# Editing a minibinder against a bacterial nucleoside 2-deoxyribosyltransferase

The target, a bacterial nucleoside 2-deoxyribosyltransferase: MEDKGTPKVYLAVPIVNYYDSEITSLLGKILTDLGFEISSPWVLSGKDVGKTPEEIFFRDINAVKDSDILLAEISKPSHGVGMEVMQAYVSKKRIILVAREDSNISFLVRGIPGAILVEYSDYVDLEGKLRKILKEMTLL

The starting design, an 82-residue minibinder: NRVPTEEELDAMSNDELLELLYDVLEENPQLEEERSFAGAMAQFFQSAQASGDPEIAENAREMFKLFLRLLQGVARARAAAQ

Computed backbone of the complex, before any changes:
Amino acid sequence: MEDKGTPKVYLAVPIVNYYDSEITSLLGKILTDLGFEISSPWVLSGKDVGKTPEEIFFRDINAVKDSDILLAEISKPSHGVGMEVMQAYVSKKRIILVAREDSNISFLVRGIPGAILVEYSDYVDLEGKLRKILKEMTLL
Amino acid sequence: NRVPTEEELDAMSNDELLELLYDVLEENPQLEEERSFAGAMAQFFQSAQASGDPEIAENAREMFKLFLRLLQGVARARAAAQ
Repeated sequence: MEDKGTPKVYLAVPIVNYYDSEITSLLGKILTDLGFEISSPWVLSGKDVGKTPEEIFFRDINAVKDSDILLAEISKPSHGVGMEVMQAYVSKKRIILVAREDSNISFLVRGIPGAILVEYSDYVDLEGKLRKILKEMTLL
Repeated sequence: NRVPTEEELDAMSNDELLELLYDVLEENPQLEEERSFAGAMAQFFQSAQASGDPEIAENAREMFKLFLRLLQGVARARAAAQ
């Protein structure tokens, strides 16, 4: 039995023009396989039906605050992901940023102090690196 | 171009923080790609101040100060690469 409760991860991915269901599903599977709860489950469907922009904003920010870790895919720019990463920093959450090696990574999120940046060449490489980092975090 | 400390930003009013954003953008044309996001951050900051909830307002202020430091760091780095 877990002594520390179920750790929560906010999965931050671009949804609008850059939604990548393959990488999102992979990240979601890694998290659930390792026993994490995903505090942003709406990203797995890629849809936010019936919500006003204000409702979406407060839901997202509150879910980041309620998480233990923020995991963000930053290979492509997204205002929403950038805001969520900044919220995680000010809320003193642990931050993992994943990005393809060949991507032009956002300069702003690269500047976040203490964030772990994982650059990957393919999904096998990403999975190996990310599983190691996440397992180390749960042992603390 | 100097990145302000957290202490320097803490001393600024909300209006002064917004003025700083606009000054940084006007003084640094190399920040062209960041202007759209800066606009979104300013709107977020101002909306949070108008919310009437001091916890929402303080949280947004902390995010905005972080954004200003990151933006000025980028401006400085790009100017040095010239």

Let's begin with the site, a mostly helical, hydrophobic surface around target M83, M86 and L108. From the binder's third helix, F37, M41 and F44 lay against target M83 and its neighbors. From the fourth, M63, L66, F67 and L70 gathered around target M86, while N59 made a hydrogen bond to target Q87.

Every structure and binding effect here was computed, and none was measured. A script chose each edit and applied it to the best design so far, the incumbent.

## R78K

R78K was favored by the calculation, and this design became the incumbent. On the binder's fourth helix, arginine had only grazed target F107, and lysine did the same. Elsewhere, binder L70 lost its contact with target M86. These contacts did not explain the gain.

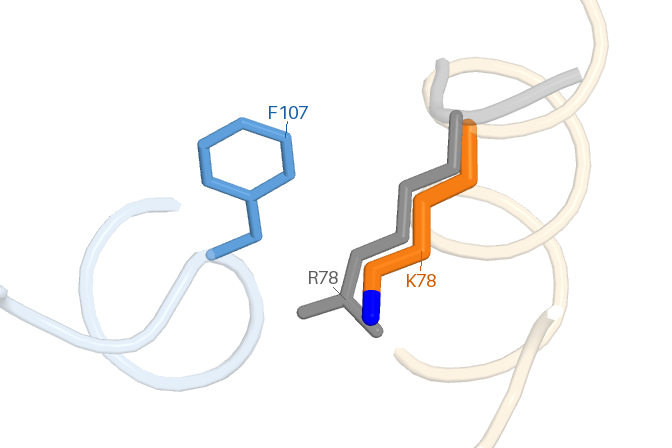
Binder edit R78K beside target F107, with the old side chain in gray, the new one in orange and target residues in blue. In every panel, a dashed line is a polar contact in that particular model; only those that persist from model to model count as bonds in the text.

## F67L

F67L was expected to help, and it joined K78 in the incumbent. Leucine met target M86 and L108 from the fourth helix, just as phenylalanine had, and the backbone of binder F37 gained a hydrogen bond to target H79. Perhaps the smaller side chain covered the same oily patch while letting the neighboring helix settle.

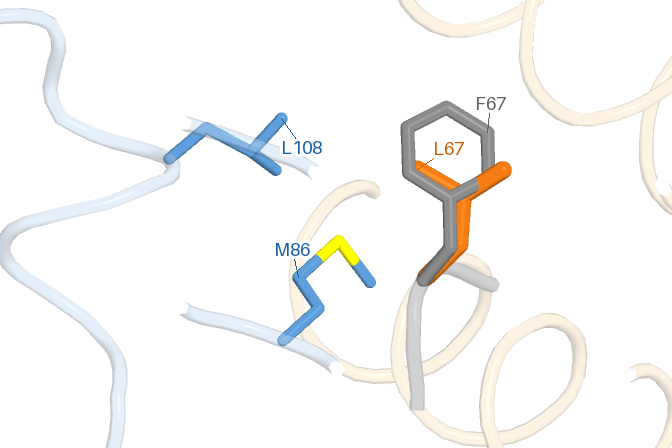
Binder edit F67L with target M86 and L108.

## A40R

A40R, on the third helix, was strongly disfavored by the calculation and was dropped. Alanine had just brushed target H79 and M83; with arginine, the binder could not be placed reliably. A long, positively charged side chain may have been hard to accommodate there.

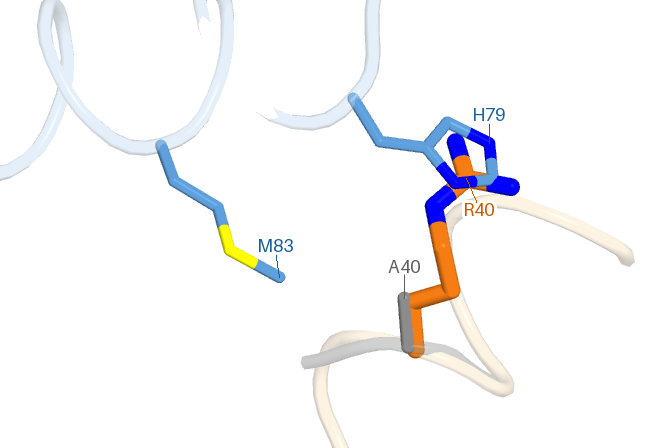
A40R laid onto the earlier design's pose, with target H79 and M83.

## L70F

L70F was computed to be very unfavorable, so leucine stayed. From the fourth helix, it had rested on target L108, G111 and I112. The ring kept those partners and reached target P113. Binder E55 also gained a salt bridge to target K65, while binder F37 lost its hydrogen bond to target H79. Notice that wider contact was no guarantee: the bulkier ring may have shifted the fit.

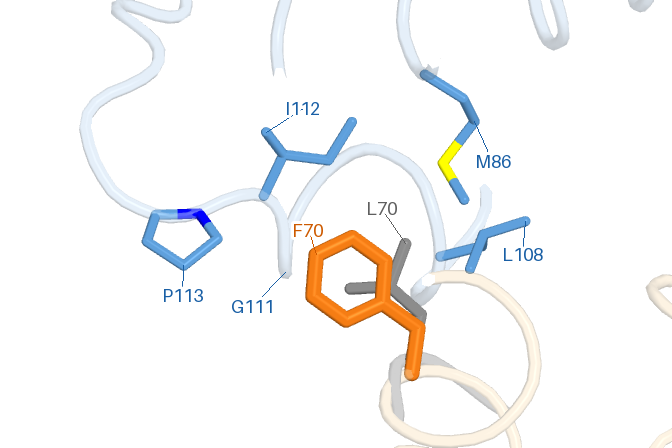
Binder edit L70F with target M86, L108, G111, I112 and P113.

## L71I

Next door, L71I was computed to be about neutral, and the incumbent stood. Leucine had touched target L108, whereas isoleucine found no lasting partner. Binder A40 gained contact with target H79, and binder L67 lost target M86. Direct contact from position 71 therefore seemed dispensable.

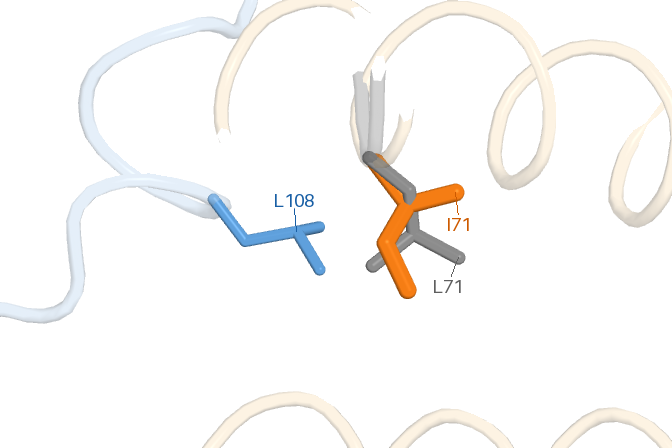
Binder edit L71I with target L108.

## L66R

L66R was expected to hurt badly and was set aside. Leucine, on the fourth helix, had lain against target M86 and Y89, and the arginine design had no dependable bound arrangement. A plausible cause was the cost of bringing a charge onto that largely nonpolar surface.

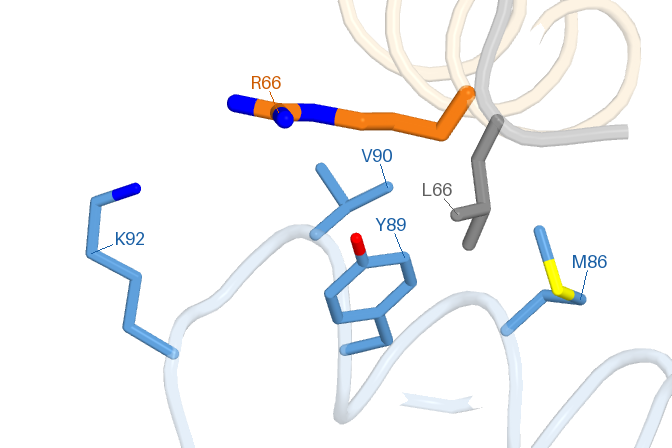
Binder edit L66R with target M86, Y89, V90 and K92.

## F44S

The calculation heavily disfavored F44S, and the incumbent held. Phenylalanine had reached from the third helix to target F57; with serine, the binder's placement became uncertain. Serine, small and polar, probably left that aromatic surface without a hydrophobic partner.

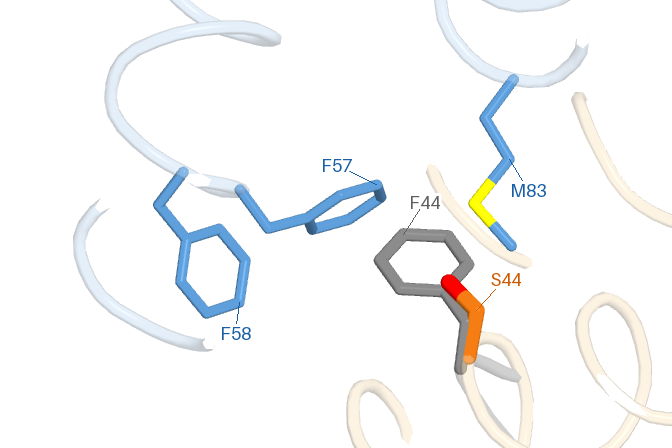
F44S laid onto the earlier design's pose, with target F57, F58 and M83.

## L70I

Back at position 70, L70I was computed to be unfavorable and was not kept. Isoleucine retained leucine's contacts with target L108, G111 and I112, but binder V74 came away from target L108. These side chains have the same size and differ in where they branch, so shape appeared to matter here.

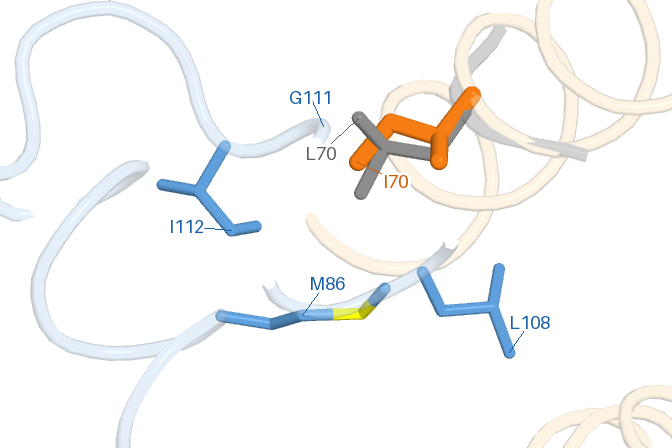
Binder edit L70I with target M86, L108, G111 and I112.

## M63F

M63F was expected to hurt a great deal, so methionine remained. It had stretched from the fourth helix across target M86, Q87 and V90, in the middle of the site. The phenylalanine design yielded no trustworthy pose. A rigid ring may not have fitted where a flexible chain could.

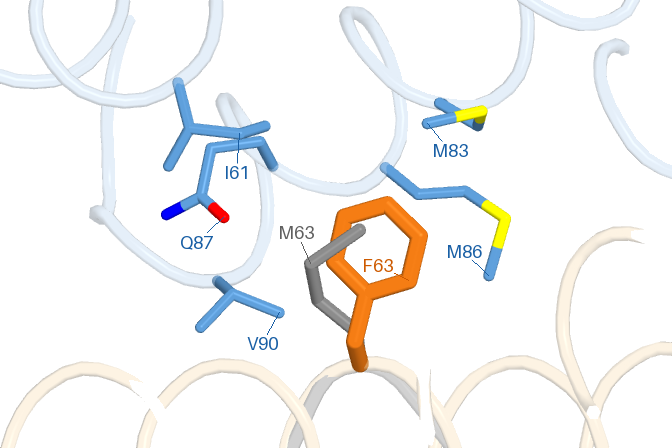
Binder edit M63F with target I61, M83, M86, Q87 and V90.

## F37P

F37P was computed to be highly unfavorable and was discarded. Consider what phenylalanine had been doing: it nestled among target H79, G82, M83, M86 and L108, and its backbone hydrogen-bonded to H79. With proline, no clear binding mode emerged. The edit removed a broad hydrophobic surface and may also have distorted the third helix; this design could not separate those effects.

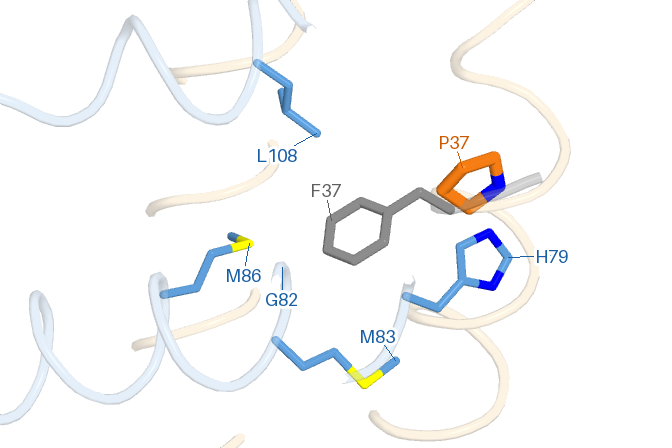
F37P laid onto the earlier design's pose, with target H79, G82, M83, M86 and L108.

## N59I

N59I was sharply disfavored by the calculation, leaving the incumbent in place. Asparagine, on the fourth helix, had hydrogen-bonded to target Q87, and the isoleucine design could not be positioned with confidence. Its hydrocarbon side chain could not make that bond, which may have left a polar target group unsatisfied.

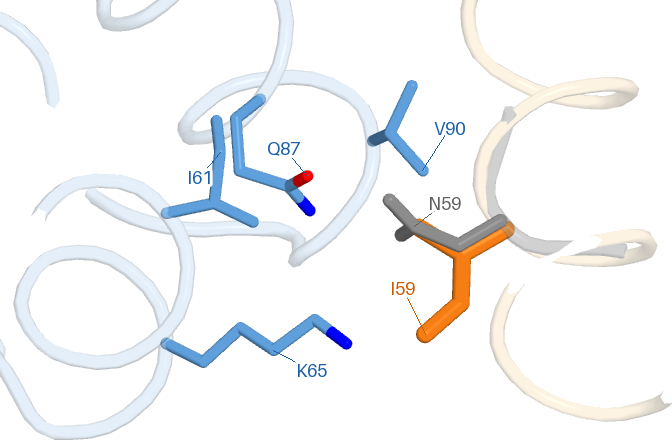
N59I laid onto the earlier design's pose, with target I61, K65, Q87 and V90.

## A40D

A40D was expected to make little difference and was not carried forward. Where alanine had skimmed target H79 and M83, aspartate leaned on H79 and hydrogen-bonded to it. But binder F37 lost its backbone bond to that same histidine, so the exchange may have been even. Unlike arginine, a short acidic side chain was tolerated.

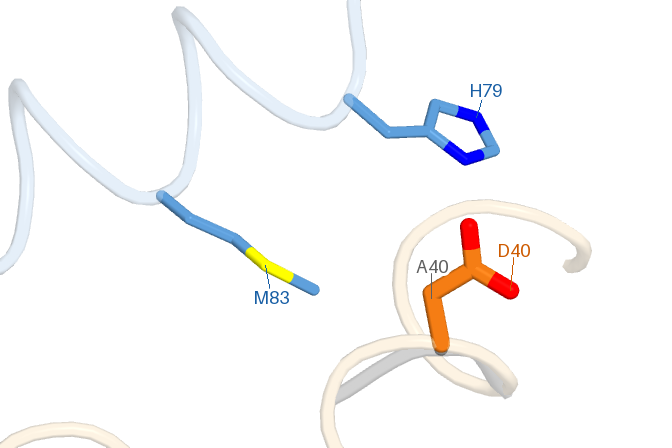
Binder edit A40D with target H79 and M83.

## L71R

L71R was computed to be strongly unfavorable, and leucine was retained. Arginine still touched target L108, and binder A40 gained contact with target H79 as binder F37 lost its hydrogen bond there. Those changes hardly explained so large a drop. Since isoleucine had been tolerated, the trouble may have been a long, charged side chain in a hydrophobic setting.

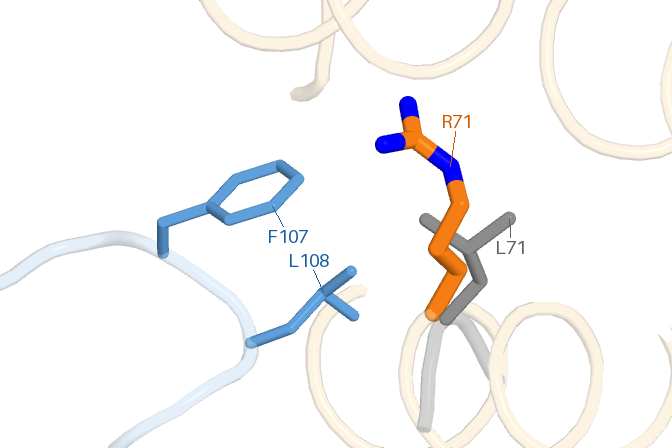
Binder edit L71R with target F107 and L108.

## E33S

The calculation neither favored nor disfavored E33S, so the incumbent continued. On the third helix, glutamate had made only glancing contact with target S106, and serine made none that persisted. The hydrogen bond from binder F37 to target H79 disappeared here too, a reason for caution in blaming other outcomes on that bond alone.

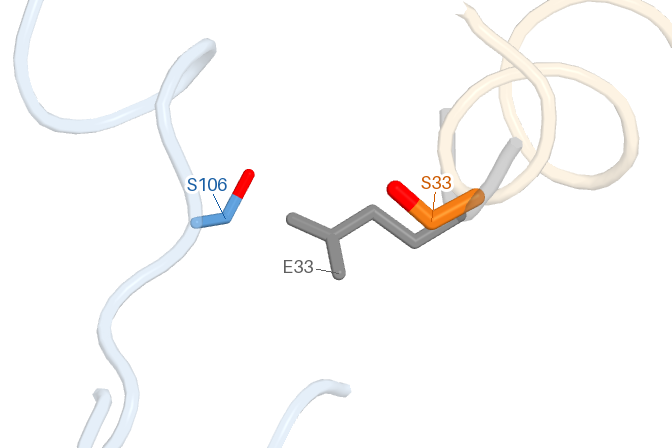
Binder edit E33S with target S106.

## L70D

L70D was expected to hurt severely and went no further. Aspartate kept leucine's contact with target L108 but gave up G111 and I112, and binder F37 lost its bond to target H79. A short, charged side chain probably covered this nonpolar patch poorly while paying to shed its water.

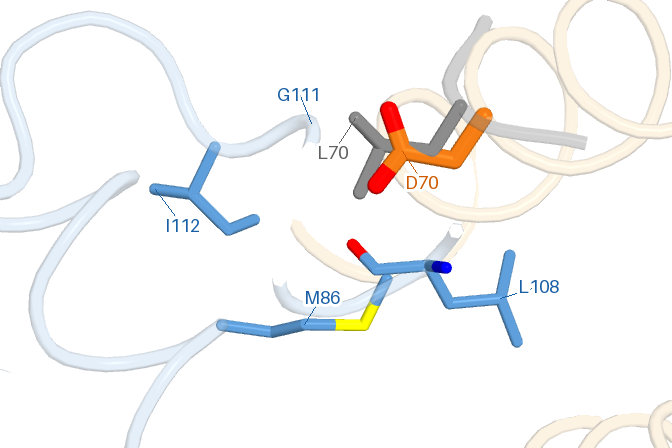
Binder edit L70D with target M86, L108, G111 and I112.

## F44L

F44L was computed to be favorable, and it entered the incumbent alongside K78 and L67. In the previous incumbent, phenylalanine had rested on target F57; leucine engaged both F57 and M83. Taken with the serine design, this suggested that position 44 needed hydrophobic bulk, and that leucine's shape fitted better than a flat ring.

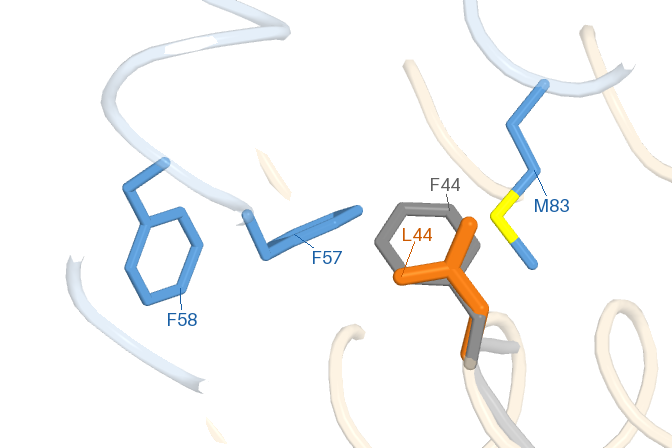
Binder edit F44L with target F57, F58 and M83.

## L66F

Against that incumbent, L66F was disfavored by the calculation and was dropped. The ring kept leucine's contacts with target M86 and Y89 and added V90, I112 and P113. However, binder E62 lost target V90, binder M63 lost target M86, and binder F37 lost its bond to target H79. The extra bulk seemed to come at its neighbors' expense.

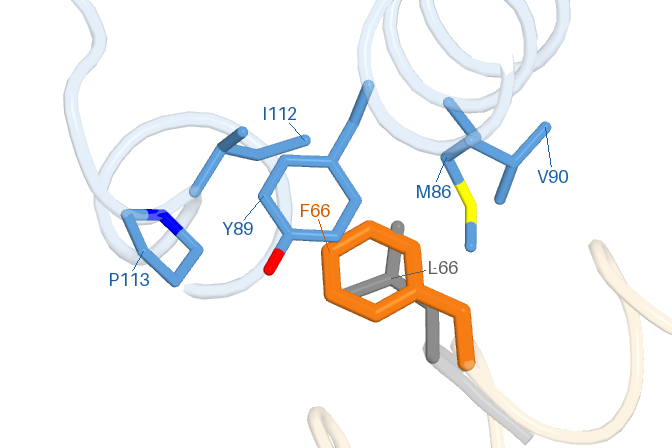
Binder edit L66F with target M86, Y89, V90, I112 and P113.

## N59D

N59D was expected to hurt, so asparagine stayed. Aspartate preserved the hydrogen bond to target Q87, pressed against Q87 and V90, and added a salt bridge to target K65, while binder L67 lost target M86. The contacts alone did not explain the outcome. Partly burying a charge may have cost more than the salt bridge returned.

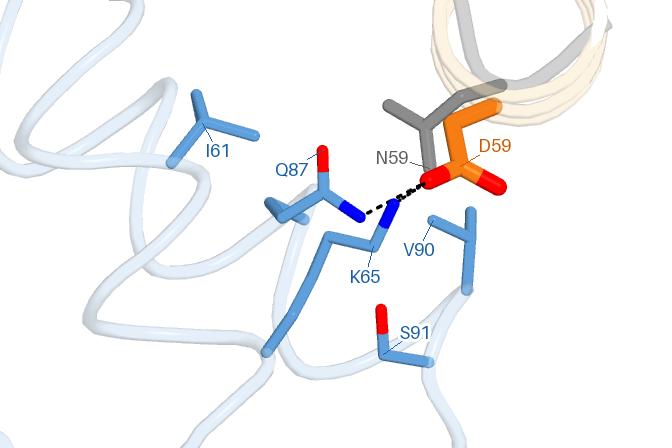
Binder edit N59D with target I61, K65, Q87, V90 and S91.

## F44L+F67L+R78K

The best design overall carried F44L+F67L+R78K: NRVPTEEELDAMSNDELLELLYDVLEENPQLEEERSFAGAMAQLFQSAQASGDPEIAENAREMFKLLLRLLQGVARAKAAAQ

It was strongly favored by the calculation over the starting design, and its interface was predicted with confidence.

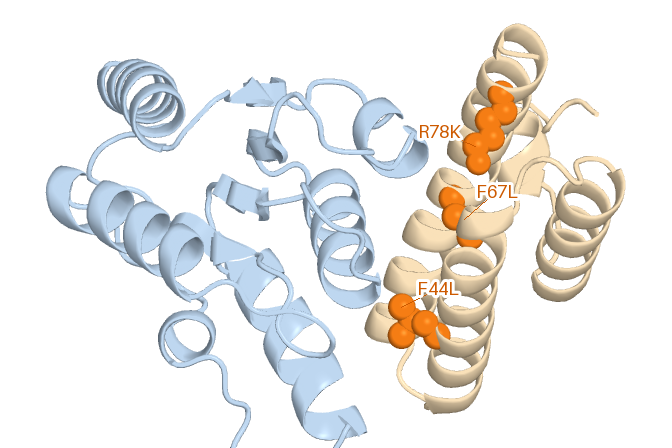
The whole final complex, with the target in pale blue, the binder in pale orange and the side chains of F44L+F67L+R78K as orange spheres.

So what did this target want from a binder? The predictions favored a closely fitted hydrophobic face, with binder F37, M41 and M63 over target M83 and M86. They preferred phenylalanine to proline at 37 and flexible methionine to a ring at 63; M41 was never edited. They favored leucine at binder 44 against target F57 and M83, at 66 against M86 and Y89, at 67 against M86 and L108, and at 70 against L108, G111 and I112, where even isoleucine fell short.

Opposite target Q87, the predictions favored a neutral hydrogen-bonding side chain, binder N59. Toward the edges, they preferred lysine to arginine at binder 78, and tolerated serine at 33, aspartate at 40 and isoleucine at 71.

They argued against arginine at binder 40, 66 or 71, aspartate at 59 or 70, isoleucine at 59, serine at 44, and phenylalanine at 63, 66 or 70. On this surface, predicted binding appeared to depend more on how well a side chain fitted than on how far it reached.